Scientist: An aspartate on one of the target's helices stands out, because two loops of the starting nanobody meet it at once. The target is an Smr domain-containing protein from an Acidobacteriota bacterium.

The target sequence is MKRDPGTTVKACIVCGNDIEDTEWQCPFCKSPQPSQATKGSFASPRKEQIRTVNLKEGLPVVEDALSSMRREISDARACRVKVLKLVHGYGSTGTGGKIKQAVQVELASMHLQGQIRMYVVGDDYAVSVAGQELRARYPELLRSRRQDFENRGITFVEL

The starting binder is QVQLQESGGGLVQAGGSLTLSCAVSGLTVIILTMGWFRQAPGKEREFVAAIRTIEGRTYYTDSVKGRFTISRDNAKNTVFLQMNSLKPEDTAVYYCAASGELSLYLAERPDFYNYWGQGTQVTVSS

A model of the two together, with the target as the first chain:
Amino acid sequence: MKRDPGTTVKACIVCGNDIEDTEWQCPFCKSPQPSQATKGSFASPRKEQIRTVNLKEGLPVVEDALSSMRREISDARACRVKVLKLVHGYGSTGTGGKIKQAVQVELASMHLQGQIRMYVVGDDYAVSVAGQELRARYPELLRSRRQDFENRGITFVEL
Amino acid sequence: QVQLQESGGGLVQAGGSLTLSCAVSGLTVIILTMGWFRQAPGKEREFVAAIRTIEGRTYYTDSVKGRFTISRDNAKNTVFLQMNSLKPEDTAVYYCAASGELSLYLAERPDFYNYWGQGTQVTVSS
């Protein structure tokens, strides 16, 4: 049981890996981290074609992360979102890798059942034909290419 | 623990065909990518083909494209490599490999795979 404040962790907002709560820069993807805000003001929902969902928010267990993914897919579909960027981490510190694998197994099954149009794992996003075609369909994805290219902690889903 | 066992290797004349099999047992983790590699004497192990185990998407190195086909038996955890129009340069030890991750691009790299078979010899005589 952890009670030491010096051992608290958070999920990187870009790649989803567990990092120390005090980190201002992710040691894995090098992305800046926001200041620690416990009263975060979330932007109002926007009418966007592309939405980012951090499945590591709150450091959930795998089952809770999958439940959140299903809710977010359902909500995104209802809001006519076209692409979800799922942040799940790739695990070097416990649950991150398990969440990635569980998410990708479920997305593969959903794709086979026709519940999503396609998905592209972050490892393939920059160089694969599927990733290139997705960016061609949704040019807005190029705005975050520095954070997204070679990001093993994310997966894109086209609805 | 995950174990991979190849079979189906042997001696064949140029222009002939062979089918390699790779049986997966001891499944303590989910396997999402399987691949075939080969190693000729004095050369580094090189990528041949890979398949995503759930959706069946495949990828091949250029030198075997159109001649080799990777496939999977959905009822069993068995992956196949059908090798047609064999050439003497295809002579090698063929290895089956497995990974718990989905990436066809990283699937060309041996360090992407956590589990390896012992290898099966394929010899193509001229």

Colleague: That is target D124, numbering sequentially along each chain rather than by an antibody scheme. It forms a salt bridge with binder R52 in CDR2 and a hydrogen bond with binder S103 in CDR3. All structures and outcomes here are predictions, and experiments might disagree.

Scientist: Is the binder's Y105R variant worth synthesizing for tighter binding?

Colleague: No, it is predicted to bind worse. This CDR3 tyrosine rests against target V127 and S128, whereas the arginine variant has no reliable placement. A charged side chain may be a poor partner for that valine.

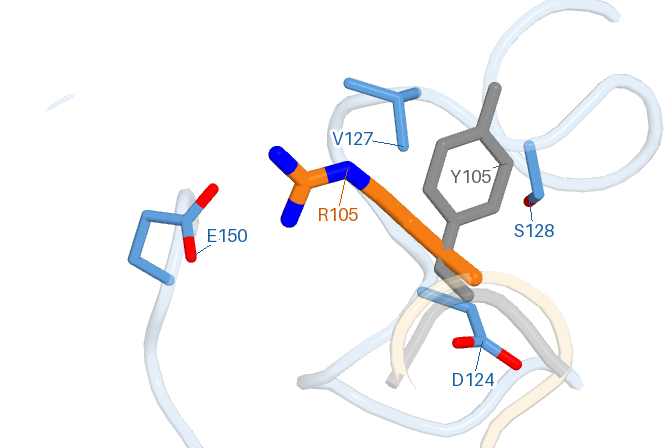
Y105R near target D124, V127, S128 and E150, with the old side chain gray, the new one orange and target residues blue. These views use one predicted model apiece and draw its polar contacts as dashes; the text goes by what most predictions agree on, which may be fewer bonds.

Scientist: Is G100A+L106F tolerated without loss of affinity?

Colleague: No, predicted affinity falls. In CDR3, the glycine's backbone hydrogen-bonds to target Q101 and the leucine lies against target D123. The variant's contacts are uncertain, and neither substitution can be blamed alone.

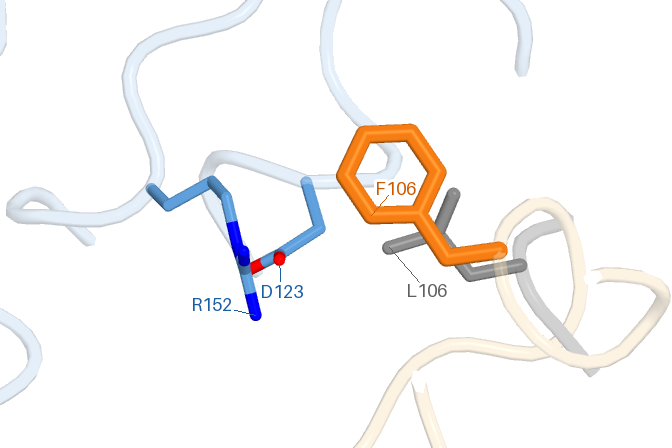
L106F beside target D123 and R152.

Scientist: Should S103M bind worse than the running best?

Colleague: Yes, far worse, by prediction. Methionine removes the hydroxyl available to hydrogen-bond with target D124 and adds bulk. Either could explain why no convincing complex emerges.

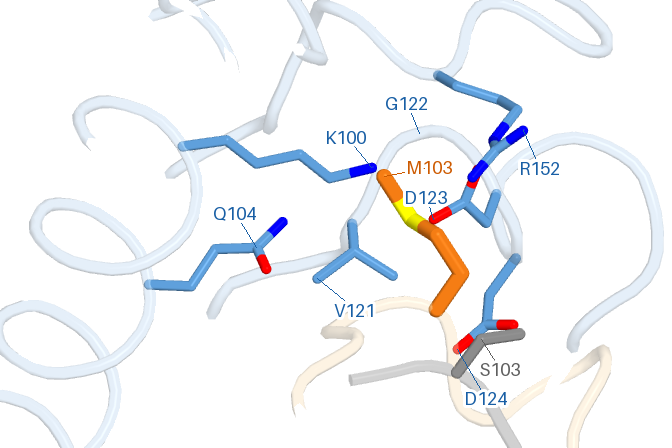
S103M laid onto the earlier pose, near target Q104, V121, D123 and D124.

Scientist: Which way does binding move with E55P?

Colleague: Sharply downward in the model. This CDR2 glutamate touches target L112 and Y119 and hydrogen-bonds to the tyrosine. Proline lacks the carboxylate and may distort the loop, though its placement is unresolved.

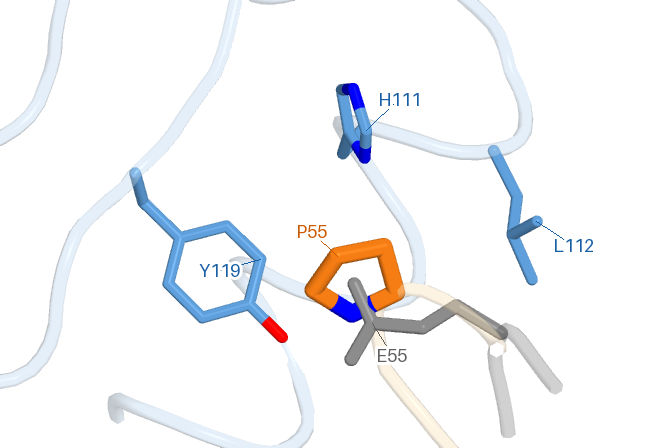
E55P laid onto the earlier pose, with target H111, L112 and Y119.

Scientist: Would swapping the running best for S103T improve our hit?

Colleague: No, it is a predicted setback, with no dependable structure. Threonine keeps a hydroxyl, so perhaps its extra methyl disturbs the approach that serine makes to target D124.

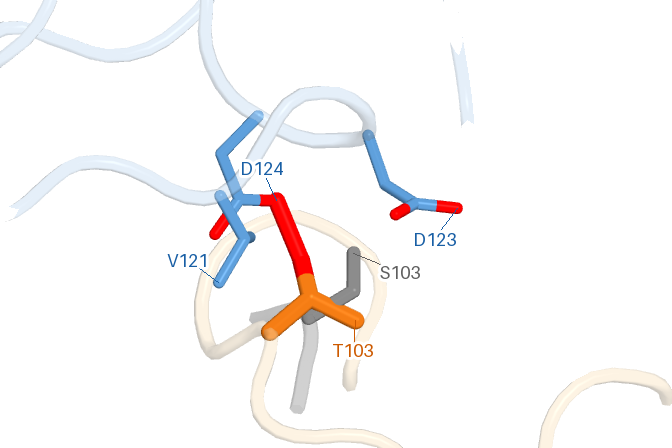
S103T with target V121, D123 and D124.

Scientist: Is I31P+G100Q worth making for tighter binding?

Colleague: No, it is expected to bind worse. Binder I31 in CDR1 has no lasting target contact, while binder G100 bonds to target Q101 through its backbone. Either substitution might reshape its loop, but the modelled complex is too uncertain to say.

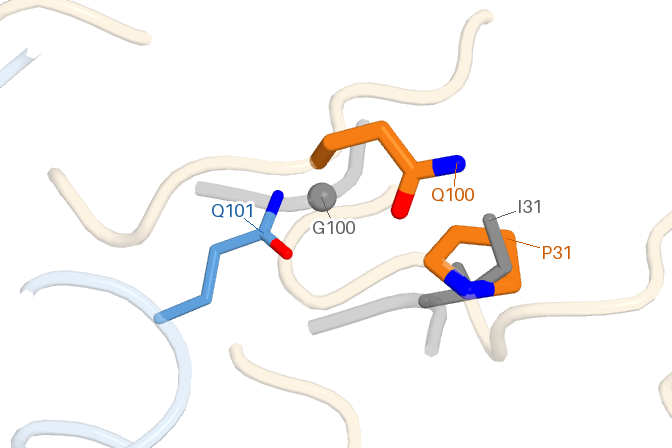
I31P+G100Q with target Q101.

Scientist: Does affinity hold up with L102I?

Colleague: Yes, and predicted affinity even improves. This CDR3 residue keeps its contacts with target Q104 and Y119 and now reaches target V121. Branching nearer the backbone seems to fit the hydrophobic strand surface better. L102I joins the running best.

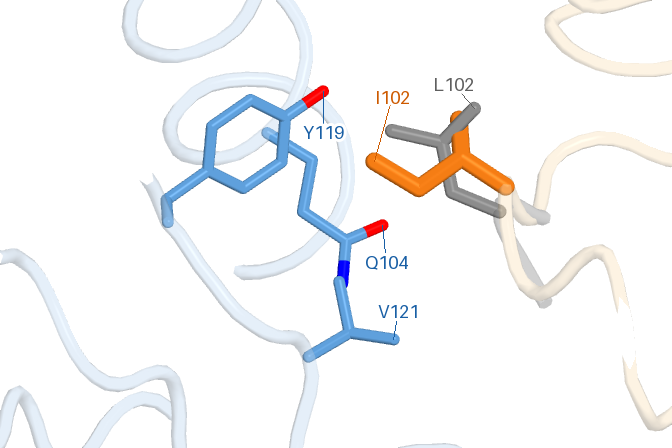
L102I among target Q104, Y119 and V121.

Scientist: Should adding S103V weaken binding relative to that design?

Colleague: Yes, the computed loss is large. The serine sits against target D123 while bonding to target D124, and the valine variant cannot be placed reliably. Valine resembles threonine in shape but has no hydroxyl, suggesting that polarity matters as well as size.

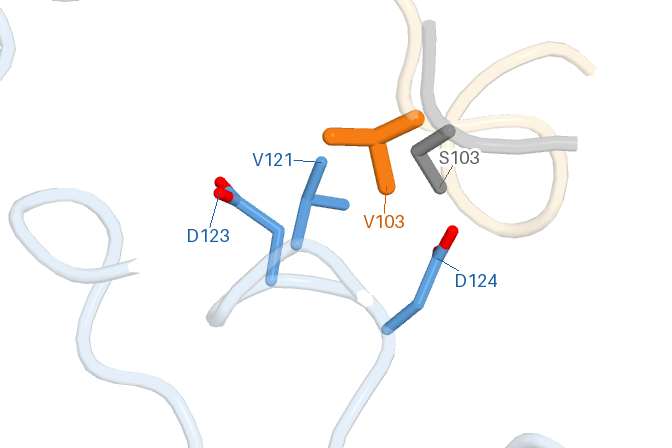
S103V beside target V121, D123 and D124.

Scientist: What is the direction of any change with L106R?

Colleague: Upward: predicted binding improves. Arginine keeps leucine's packing against target D123 and adds a salt bridge to it, which plausibly outweighs the nearby positive charges of target K100 and R152. Elsewhere, binder I102 gains a backbone hydrogen bond to target Q104, and binder E101 loses its salt bridge to target R152. L106R is carried forward.

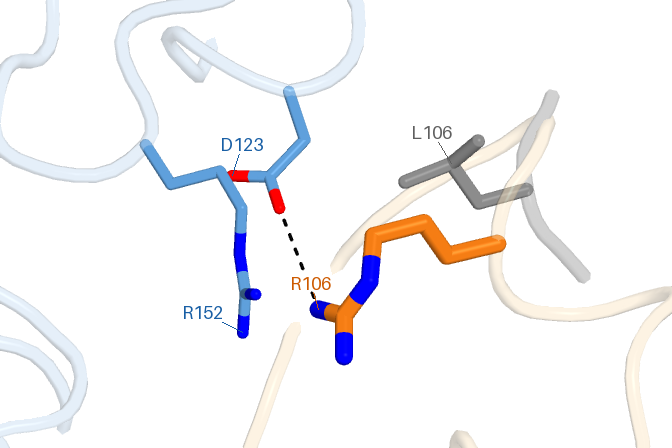
L106R with target D123 and R152.

Scientist: Would switching to Y105F improve on the running best?

Colleague: No, it is modelled as a lateral move, so tyrosine stays. Phenylalanine keeps the backbone bond to target D124 and the packing against target D124 and V127. It loses the contact with target S128 and a hydrogen bond to the backbone of target V127, so these apparently contribute little.

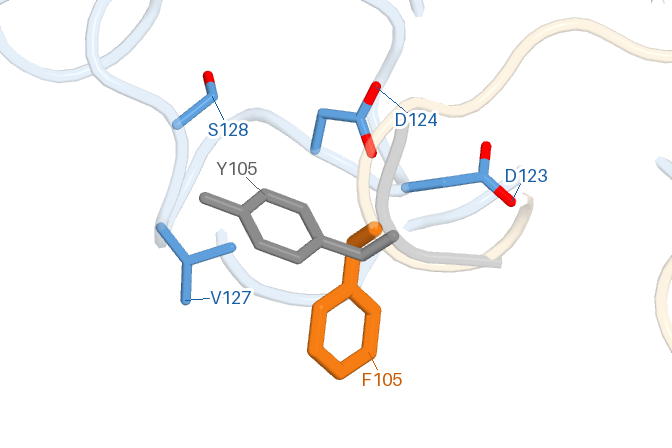
Y105F near target D123, D124, V127 and S128.

Scientist: Does E101P+Y105W merit synthesis as a tighter binder?

Colleague: No, it is predicted to bind far worse, with no trustworthy pose. Proline removes the salt bridge that binder E101 now makes with target K100, and tryptophan puts a larger ring where tyrosine meets target D124, V127 and S128. Lost charge, backbone strain or crowding could each contribute.

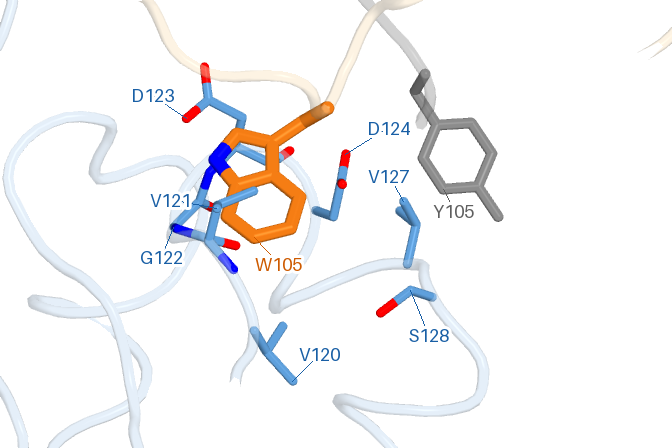
Y105W laid onto the earlier pose, near target D123, D124, V127 and S128.

Scientist: Is G100E+R106K tolerated?

Colleague: No, computed affinity drops. The glutamate keeps the backbone bond to target Q101, and the lysine keeps the salt bridge to target D123 but not arginine's packing there. Binder E101 also loses its bridge to target K100, and binder I102 loses its bond and packing with target Q104. The loop seems to sit less snugly, though this trial cannot separate the two substitutions.

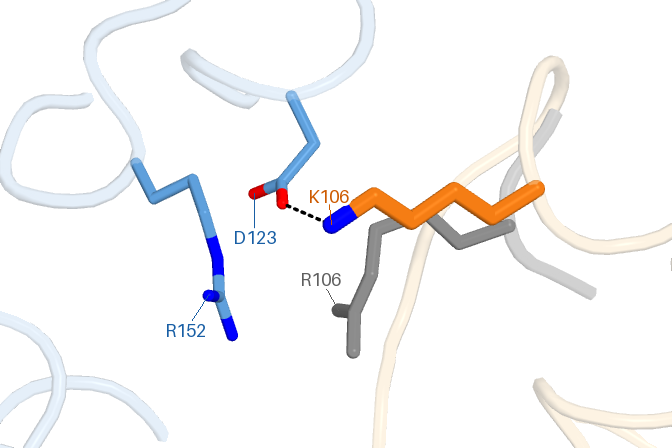
R106K beside target D123 and R152.

Scientist: In deciding what to keep, should we expect G100K to bind worse than the running best?

Colleague: No, it is predicted to bind better, and it is kept. Where glycine makes a backbone bond to target Q101, the lysine only grazes target Q101 and Q104. These contacts do not explain the gain.

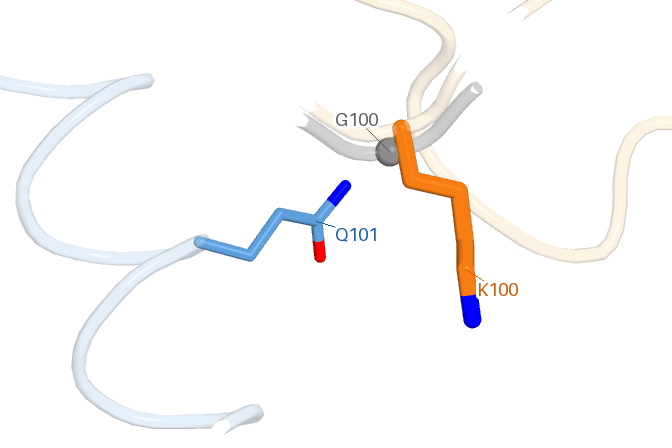
G100K with target Q101.

Scientist: How does binding shift with L104M+Y105V?

Colleague: It strengthens in the prediction, making this the running best. Both CDR3 positions keep their backbone bonds to target D124. Methionine adds contact with target S128, while valine leans on target D124 in place of tyrosine's contact with target V127. The rearranged packing may fit better, but the credit belongs to the pair.

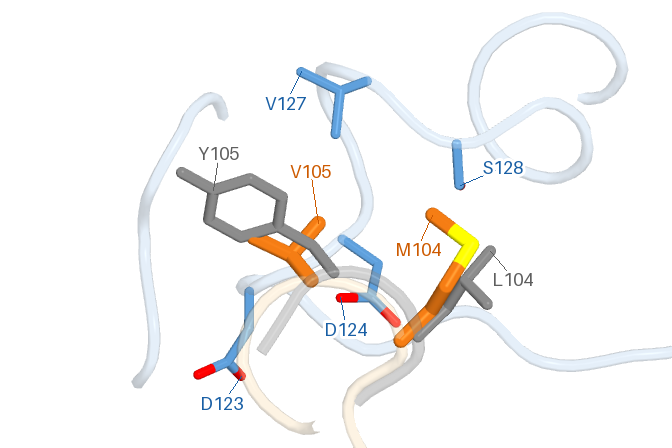
L104M+Y105V near target D123, D124, V127 and S128.

Scientist: Would replacing that design with its S103R variant be an advance?

Colleague: No, it is a large predicted setback. A positive charge might seem suited to target D123 and D124, which the serine contacts, yet the variant finds no clear binding position. There is probably too little room for arginine.

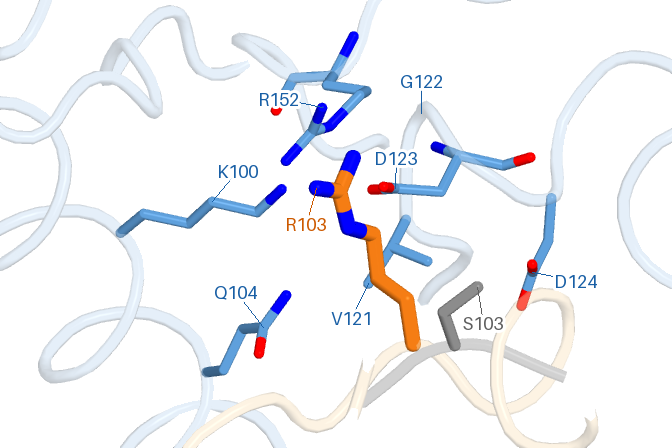
S103R laid onto the earlier pose, among target K100, D123, D124 and R152.

Scientist: Can the binder take S103K without losing affinity?

Colleague: No, modelled affinity falls steeply. Serine's contacts with target D123 and D124 give way to an uncertain pose, again suggesting that opposite charge cannot make up for losing a small hydroxyl side chain.

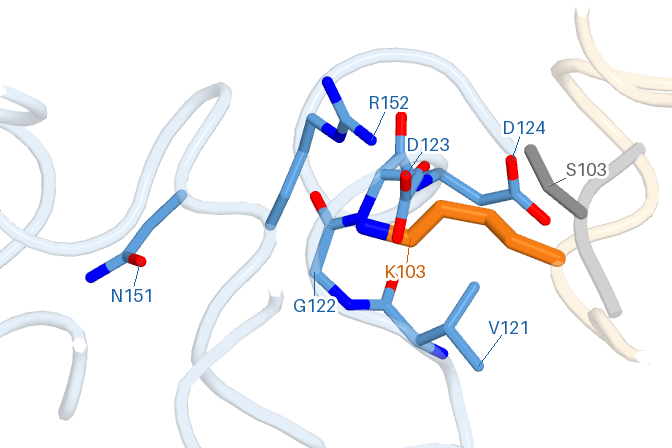
S103K laid onto the earlier pose, among target D123, D124, N151 and R152.

Scientist: Which design is best overall?

Colleague: The one carrying G100K+L102I+L104M+Y105V+L106R. It is predicted to bind far better than the start, with a confidently modelled interface.

Its sequence is QVQLQESGGGLVQAGGSLTLSCAVSGLTVIILTMGWFRQAPGKEREFVAAIRTIEGRTYYTDSVKGRFTISRDNAKNTVFLQMNSLKPEDTAVYYCAASKEISMVRAERPDFYNYWGQGTQVTVSS

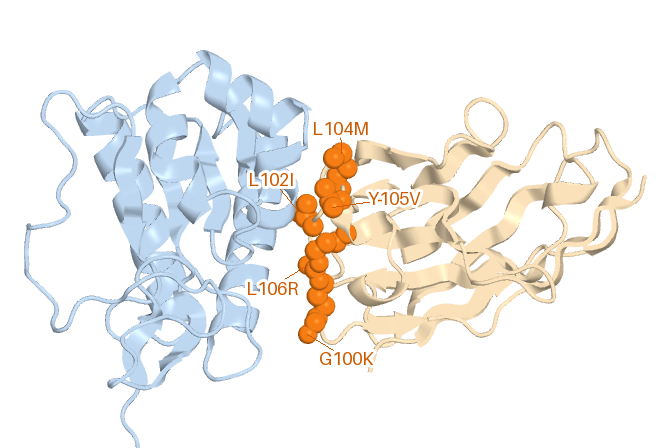
The final complex, with the target pale blue, the binder pale orange and side chains that differ from the start as orange spheres.

Scientist: What does this target want from a binder?

Colleague: The predictions favor a CDR3 fitted closely around target D123 and D124. Target D124 takes hydrogen bonds from binder S103 and the backbones of binder M104 and V105, although its initial bridge to binder R52 is absent from the final model. Target D123 is best served by arginine at binder 106, which offers both charge and packing.

They also favor isoleucine at binder 102, against target Q104 and Y119, and lysine at binder 100, which in the final model packs against target Q101 and bonds to it through the backbone. Binder 105 needs no ring when valine is paired with methionine at 104. Binder E101 pairs with target K100. Outside CDR3, binder I30, L32 and I54 give hydrophobic cover to target V105, though no trial tests them, and binder E55 hydrogen-bonds to target H111 and Y119.

Above all, the predictions argue against enlarging binder S103, even with a complementary charge. They also disfavor proline at binder 55 and arginine at binder 105. Prolines at binder 31 and 101 and tryptophan at 105 are suspect, but appear only in paired substitutions.